A methionine opens the target's chain, a flexible, oily side chain on a loop at the N-terminus. The site runs from there along a strand bearing glutamates and across helices that mix leucines and phenylalanines with arginines. Our target is a bacterial YafQ family toxin from a type II toxin-antitoxin system, and our binder is a nanobody, with three binding loops called CDR1, CDR2 and CDR3.

Here is the target: MLEARETTTLRRDLRRVIAQGKDFELFRAVLSCLVNEEPLDPKYRDHALSHNWKGYRELHIQPDWLLIYKITGNILILARTGSHSELFG

And here is the starting nanobody: QVQLVESGGGLVQAGDSLRLSCAASGLTATNIALGWFRQAPGREREFVASITYSGDTTYGTDSVKGRFAISRDNAKNTMYLQMNSLKPEDTAVYYCAAELEIAGYRVVLYWGQGTQVTVSS

Modelled complex:
């Protein structure tokens, strides 16, 4: 299993999206898949990022609910979560 | 793969003690807390106690605080629940859980199968 770690920014992001009415269970399900290194459902459209986020990956918990993360060694870094405009706008 | 296996449940009389064990295998991360939940017939599953890798403990209600003690042996990957002064209201299936805290939310990643504790008057 990977060791999950969150950034301070991720903590604020996640609290914000839950306060907006997003379903925490959807985040938990994705987190479980990542920690267990299970195949991600194609609907998440997981892909590598470039430029300012080189070395990170992005997936779509929902069409406009993104998770930015990085796997380095056995560590899963949860970096950011939110809408495309919140993370890139 | 992570597996949690509970043991130590049984039928006892009010006032008795029991010690539950949870053997964890495949648990390689040190930021995972182990905990106990219980579910009585017709009720929702409730949090009983948890313990972090470093030994920090949390208890769910005042009714179990002072009667139950959670402990952890990291070398054996085993968690224990010492239950003293048992009451009929403690009758439930007790579940071991492995959990992570993210942004203040409890994320249960793994559950055990449960062990029955029955306390007769």
């Amino acid at each position: 299993m990977l060791e999950a770690r969150e950034t301070t920014t991720l903590r604020r992001d996640l609290r914000r999206v839950i306060a907006q009415g997003k379903d925490f269970e959807l985040f938990r399900a994705v987190l479980s898949c990542l920690v267990n290194e299970e195949p991600l459902d194609p609907k998440y459209r997981d892909h590598a990022l470039s430029h300012n986020w080189k070395g990170y990956r992005e997936l779509h918990i929902q069409p406009d609910w993104l998770l930015i993360y990085k796997i380095t060694g056995n560590i899963l870094i949860l970096a950011r979560t939110g809408s495309h405009s919140e993370l890139f706008g | 793969q992570v597996q949690l296996v509970e043991s130590g449940g049984g039928l006892v009389q009010a006032g008795d003690s029991l010690r539950l064990s949870c053997a964890a295998s495949g648990l390689t991360a040190t930021n995972i807390a182990l905990g106990w939940f219980r579910q009585a017939p017709g009720r929702e599953r409730e949090f009983v106690a948890s313990i972090t890798y470093s030994g920090d403990t949390t208890y769910g209600t005042d009714s179990v605080k002072g009667r139950f003690a959670i402990s952890r042996d990291n070398a054996k990957n085993t968690m224990y629940l010492q239950m003293n002064s048992l009451k009929p209201e403690d009758t439930a299936v007790y579940y071991c859980a492995a959990e992570l805290e993210i942004a203040g939310y409890r994320v249960v990643l793994y559950w055990g199968q449960g062990t029955q504790v029955t306390v007769s008057s």

Every structure and binding effect is a computed estimate that only experiments could confirm. Residues are numbered sequentially along each chain, not by an antibody scheme. We compare each variant with the parent, meaning the best design so far.

We begin in the binder's CDR1, with serine in place of both Gly26 and Leu27, and glutamate in place of Ile32. Predicted binding is much weaker. In the parent, Leu27 and Ile32 lie against the target's Met1, while Gly26 just grazes it. None of the replacements keeps a steady hold on the target, although the binder's Ile102 picks up target Leu31. Stripping hydrophobic partners from the methionine is a plausible cause, but we cannot divide the blame among the swaps.

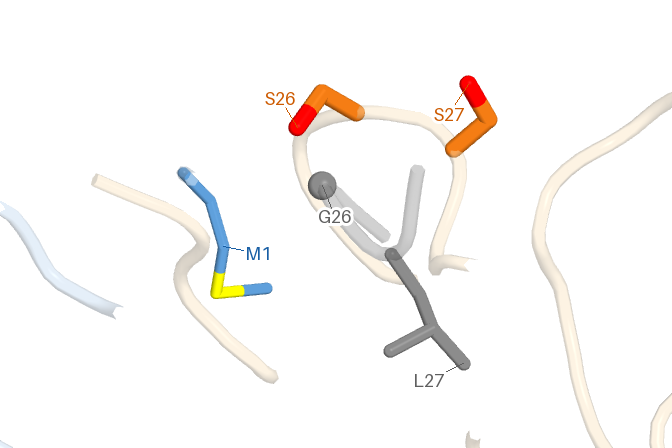
Serine in place of binder Gly26 and Leu27 beside target Met1, with old side chains gray, new ones orange and target residues blue. Dashes in these pictures mark polar contacts in a single prediction; some don't hold up in repeat predictions, and the text doesn't count them.

Over in CDR3, we try phenylalanine in place of Leu109. This is predicted to be strongly deleterious. The leucine only brushes the target's Ser32, yet with phenylalanine the nanobody cannot be placed on the target with confidence. Perhaps the rigid ring lacks room, but so light a contact does not explain the loss.

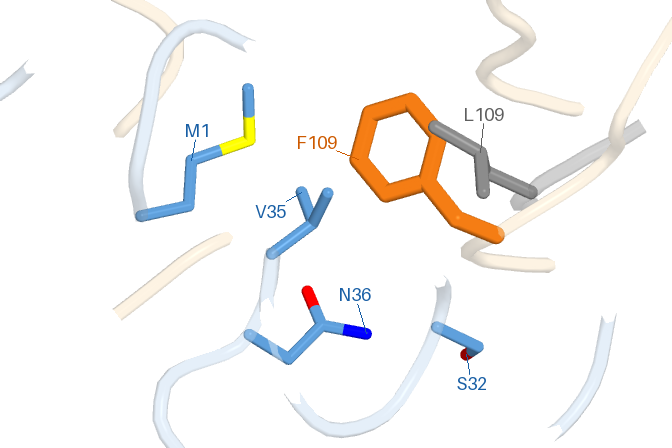
Phenylalanine in place of binder Leu109, with target Met1, Ser32, Val35 and Asn36.

In the same loop, serine in place of Ala103 makes predicted binding far weaker. The alanine rests against the target's Arg11 and Leu14, and its backbone hydrogen-bonds to target Glu6 and Arg15. Serine keeps all of this except the bond to Arg15. We might infer that even an added hydroxyl is awkward where the loop's backbone comes so close to the target.

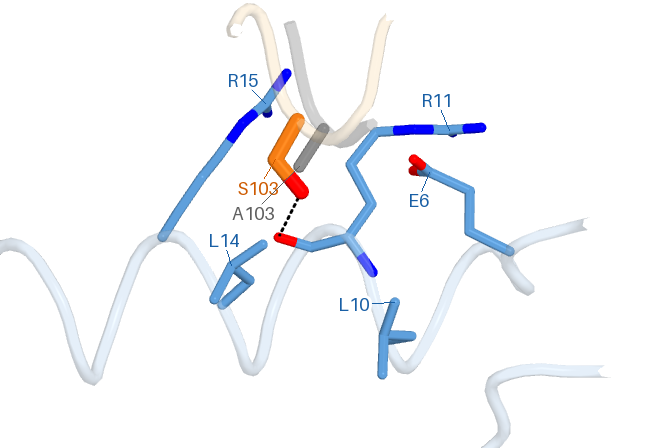
Serine in place of binder Ala103, with target Glu6, Arg11, Leu14 and Arg15.

Isoleucine in place of Ala29, in CDR1, is predicted to be highly deleterious. The alanine's methyl group sits against the target's Glu3, whereas the variant has no reliable bound arrangement. A larger, branched side chain may crowd this strand, though we have no new contacts to check that against.

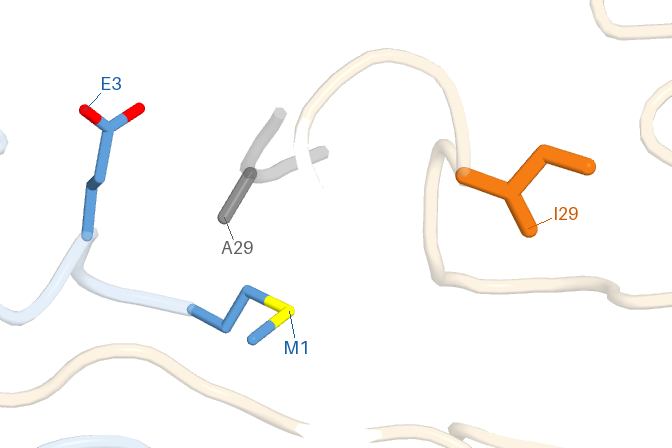
Isoleucine in place of binder Ala29, laid onto the parent's pose, with target Met1 and Glu3.

The next variant combines aspartate in place of Asn31 in CDR1 with two CDR3 swaps, leucine in place of Arg106 and tryptophan in place of Tyr110. Predicted binding comes out much weaker. Little changes at the CDR3 positions: residue 106 still skims the target's Phe24, and tryptophan, like tyrosine, lies against target Met1 and Asn36 and hydrogen-bonds to the latter. The binder's Ile102 even gains target Leu78. Aspartate keeps the asparagine's bond to the backbone of target Ala4, but presses a negative charge against target Glu3. That repulsion is a reasonable suspect, although it is not tested alone.

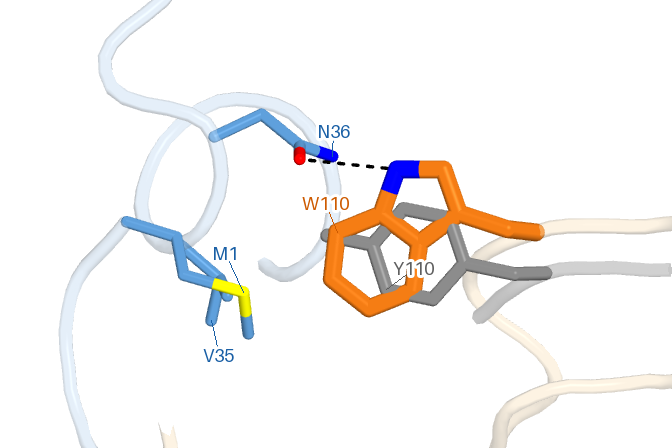
Tryptophan in place of binder Tyr110, with target Met1, Val35 and Asn36.

Serine in place of Asn31, by itself, is predicted to be neutral. The bond to the backbone of target Ala4 goes, while the serine and its neighbour Thr30 both hydrogen-bond to target Glu3 through backbone and side chain. Binder Ile102 again reaches target Leu78. One set of uncharged polar contacts seems to stand in for another. The starting design remains our parent.

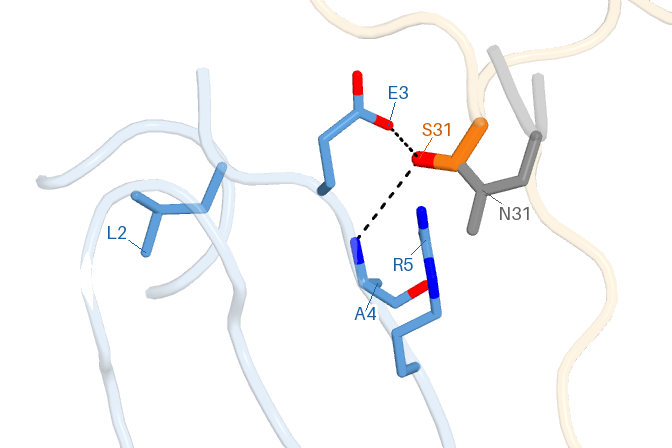
Serine in place of binder Asn31, with target Leu2, Glu3, Ala4 and Arg5.

Now take phenylalanine in place of Val108, in CDR3. Predicted binding is stronger. The valine makes only glancing contact with the target's Arg28, and the new ring finds no lasting partner on the target. The gains appear elsewhere: binder Thr28 meets target Glu3, and binder Ile102 adds target Leu10 and Phe24. The effect may therefore be indirect, through the way the loop settles. We carry Phe108 forward in the new parent.

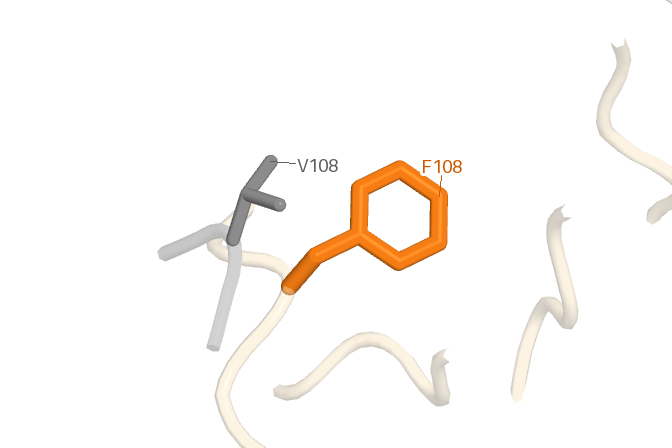
Phenylalanine in place of binder Val108, with no target residue near enough to draw.

Staying in CDR3, we put isoleucine in place of Glu101, glutamate in place of Tyr105 and phenylalanine in place of Tyr110. The combination is predicted to be severely deleterious. In this parent, Glu101 has no regular target contact, and Tyr105 covers the target's Ile18 and Phe24. Tyr110 now lies against target Met1 and Val35 and hydrogen-bonds to the backbone of target Ala4. The variant yields no trustworthy pose. A charge facing a hydrophobic patch could be responsible, as could the missing hydroxyl at 110.

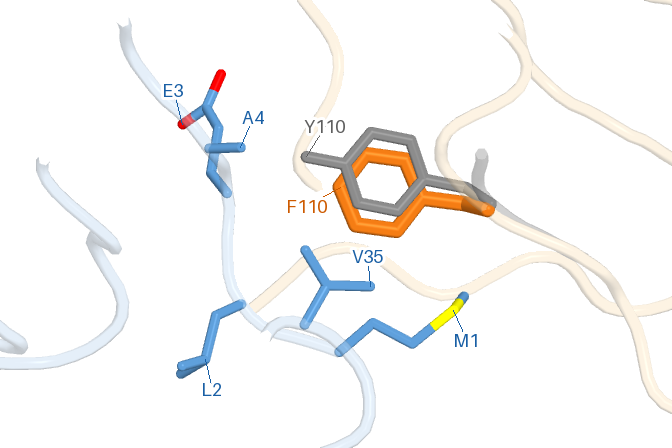
Phenylalanine in place of binder Tyr110, laid onto the parent's pose, with target Met1, Ala4 and Val35.

With phenylalanine in place of Ile102, tyrosine in place of Val107 and histidine in place of Leu109, all in CDR3, predicted binding is far weaker. The parent's Ile102 nestles among the target's Glu6, Leu10, Phe24 and Phe27. Its Val107 meets target Phe24 and Arg28, and its Leu109 now rests on target Leu31, Ser32 and Val35. Once all three become rings, no convincing complex emerges. This surface may suit compact aliphatic shapes, though any one swap could account for the loss.

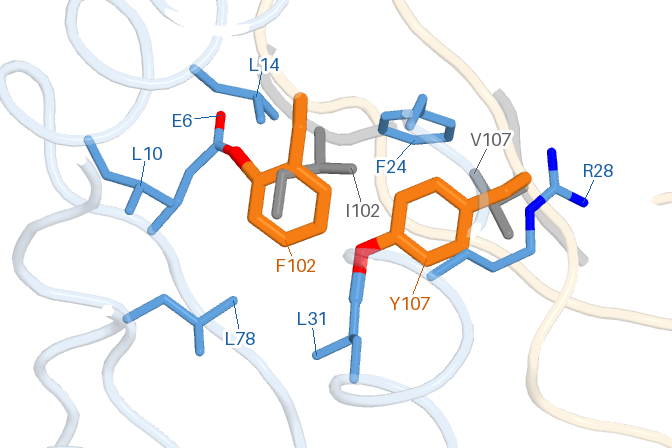
Phenylalanine in place of binder Ile102 and tyrosine in place of Val107, with target Glu6, Leu10, Phe24 and Arg28.

Another CDR3 variant has isoleucine in place of Val107, glycine in place of Leu109 and leucine in place of Tyr110. It is predicted to be strongly deleterious. Its placement is uncertain, so we reason from the parent. Isoleucine adds bulk beside the target's Phe24 and Arg28, glycine removes the side chain lying along target Leu31, Ser32 and Val35, and leucine cannot supply the tyrosine's hydrogen bond. These possible costs cannot be separated.

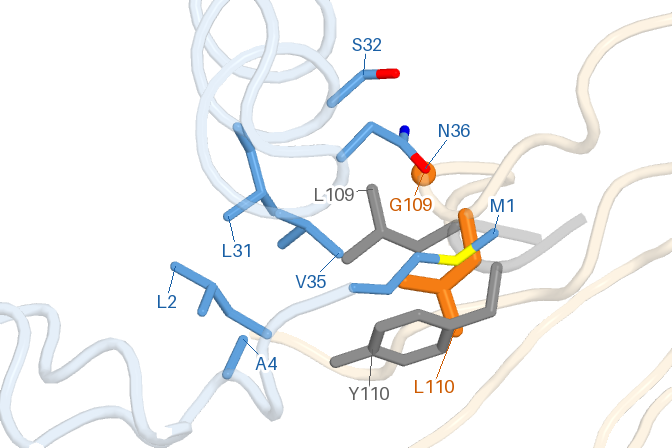
Leucine in place of binder Tyr110 and glycine in place of Leu109, with target Met1, Ala4, Leu31, Ser32 and Val35.

We return to position 103 in CDR3, where glycine in place of Ala103 is predicted to be beneficial. In the current parent, the alanine touches the target's Arg11 and Leu14, and its backbone bonds only to target Glu6. Glycine gives up that packing and bonds to both Glu6 and Arg15 of the target. Next door, binder Ile102 trades target Phe24 for Leu78. Recall that serine loses the Arg15 bond. Together, these variants suggest that backbone access matters more here than side-chain packing. Gly103 joins Phe108 in the parent.

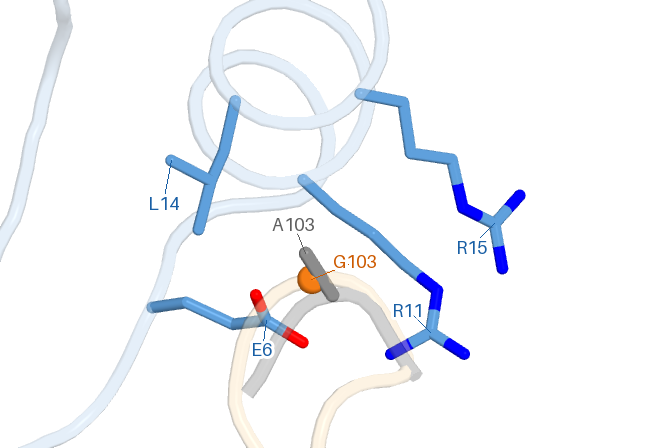
Glycine in place of binder Ala103, with target Glu6, Arg11, Leu14 and Arg15.

At the end of CDR3, arginine in place of Tyr110 leaves predicted binding much weaker. Arginine still touches the target's Met1, but loses the tyrosine's contact with target Val35 and its bond to the Ala4 backbone. Elsewhere, binder Val2 loses a backbone bond to target Met1 and its packing against target Glu3, and binder Thr28 loses a bond to that glutamate. New contacts, from binder Tyr105 to target Leu14 and from the backbone of binder Leu109 to target Asn36, apparently do not compensate. A flexible, charged chain seems a poor substitute for the ring in this partly hydrophobic corner.

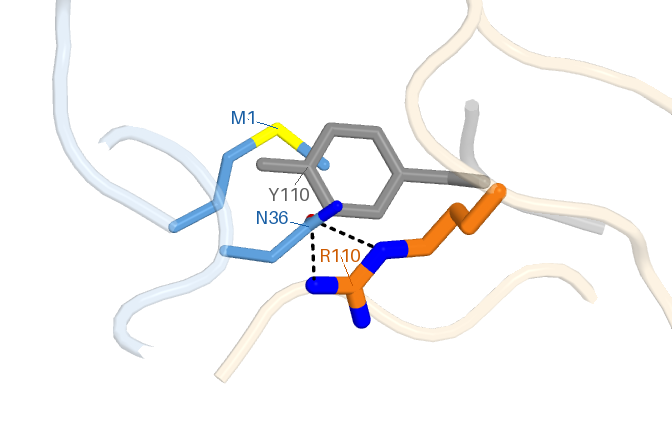
Arginine in place of binder Tyr110, with the parent laid onto the new pose, beside target Met1 and Asn36.

The next variant spans all three loops, with isoleucine in place of Ala33 in CDR1, arginine in place of Tyr53 in CDR2 and phenylalanine in place of Glu99 in CDR3. Here predicted binding is stronger. None of these positions holds a consistent target contact, before or after, but the nanobody shifts. Its framework residue Val2 lets go of the target's Met1 and Glu3. Meanwhile its Leu27 and Ala29 close against that methionine, and its Thr28 hydrogen-bonds to the methionine's backbone. The swaps may reshape the loops from behind, and no single one can take the credit. All three enter the parent.

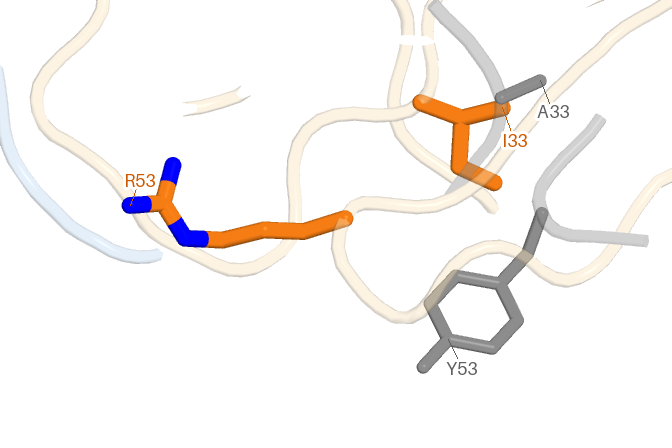
Isoleucine in place of binder Ala33 and arginine in place of Tyr53, with no target residue near enough to draw.

Glycine in place of Ile102, in CDR3, is predicted to be highly deleterious. The isoleucine fits against the target's Glu6, Phe27 and Leu78. Without it, the nanobody adopts a different pose, in which the glycine merely skirts target Arg28, Leu31, Ser32 and Val35. This suggests that the side chain acts as a hydrophobic anchor.

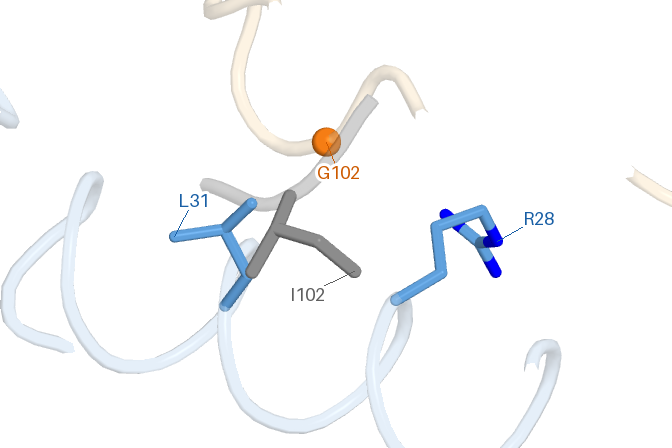
Glycine in place of binder Ile102, with the parent laid onto the new pose, beside target Arg28 and Leu31.

What about histidine in place of Ile102? Predicted binding is again far weaker. The nanobody docks differently, with histidine against the target's Leu31 and Ser32 instead of the isoleucine's partners. Bulk alone seems insufficient, since a flat, polar ring does not reproduce the fit of a branched hydrocarbon.

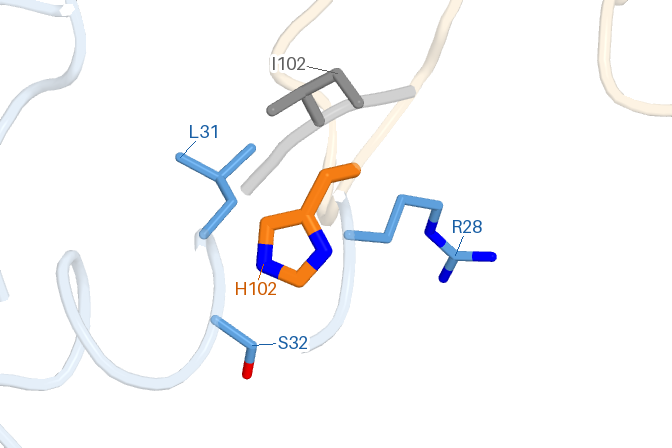
Histidine in place of binder Ile102, with the parent laid onto the new pose, beside target Arg28, Leu31 and Ser32.

Back in CDR1, serine in place of Thr28 leaves predicted binding essentially unchanged. Both residues hydrogen-bond to the backbone of the target's Met1, although binder Ile32 loses touch with that residue in the variant. The shared hydroxyl appears to be enough, with threonine's methyl adding little. The parent keeps its threonine.

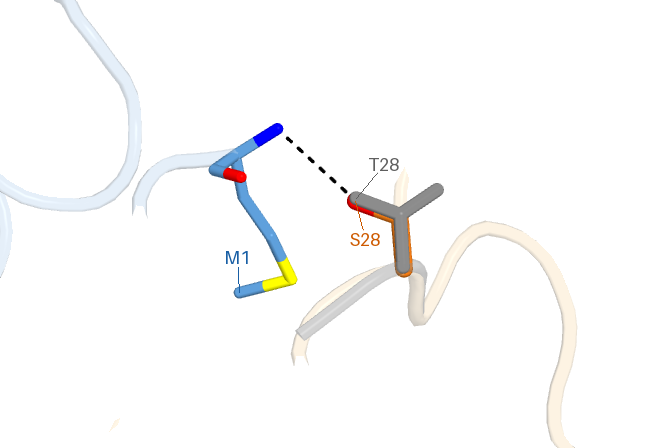
Serine in place of binder Thr28, with target Met1.

The best design overall thus carries Ile33, Arg53, Phe99, Gly103 and Phe108. Its predicted binding is much stronger than that of the starting nanobody, and its interface is modelled with confidence.

Here is its sequence: QVQLVESGGGLVQAGDSLRLSCAASGLTATNIILGWFRQAPGREREFVASITRSGDTTYGTDSVKGRFAISRDNAKNTMYLQMNSLKPEDTAVYYCAAFLEIGGYRVFLYWGQGTQVTVSS

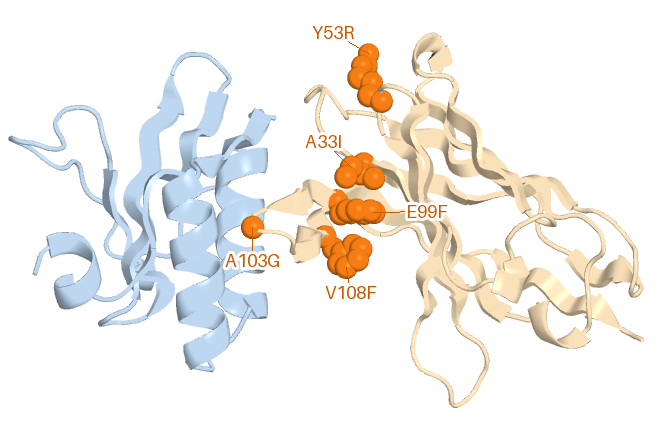
The whole final complex, with the target pale blue, the binder pale orange and the side chains that differ from the start as orange spheres.

So what does this target want? Around its Met1, the predictions favor hydrophobic company from the binder's Leu27, Ile32 and a small Ala29, with threonine or serine at 28 to bond to the methionine's backbone. Beside the target's Glu3 and Ala4, they favor uncharged hydrogen-bonding residues: binder Thr30, and asparagine or serine at 31.

In CDR3, they favor isoleucine at 102 against target Phe27 and Leu78, followed by glycine at 103, whose backbone reaches target Glu6 and Arg15. The binder's Tyr105, Val107 and Leu109 cover the helical surface, and its Tyr110 offers a ring and a hydrogen bond to target Asn36. Phe108, whose backbone ends up bonded to target Arg28, and the group of Ile33, Arg53 and Phe99 seem to help indirectly, so binder side chains outside the interface deserve attention too.

The predictions argue against extra bulk at binder positions 29, 103 and 109, against glycine or histidine at 102, and against arginine at 110. More tentatively, because those swaps come in groups, they also disfavor negative charge beside the target's Glu3 or facing its hydrophobic patches.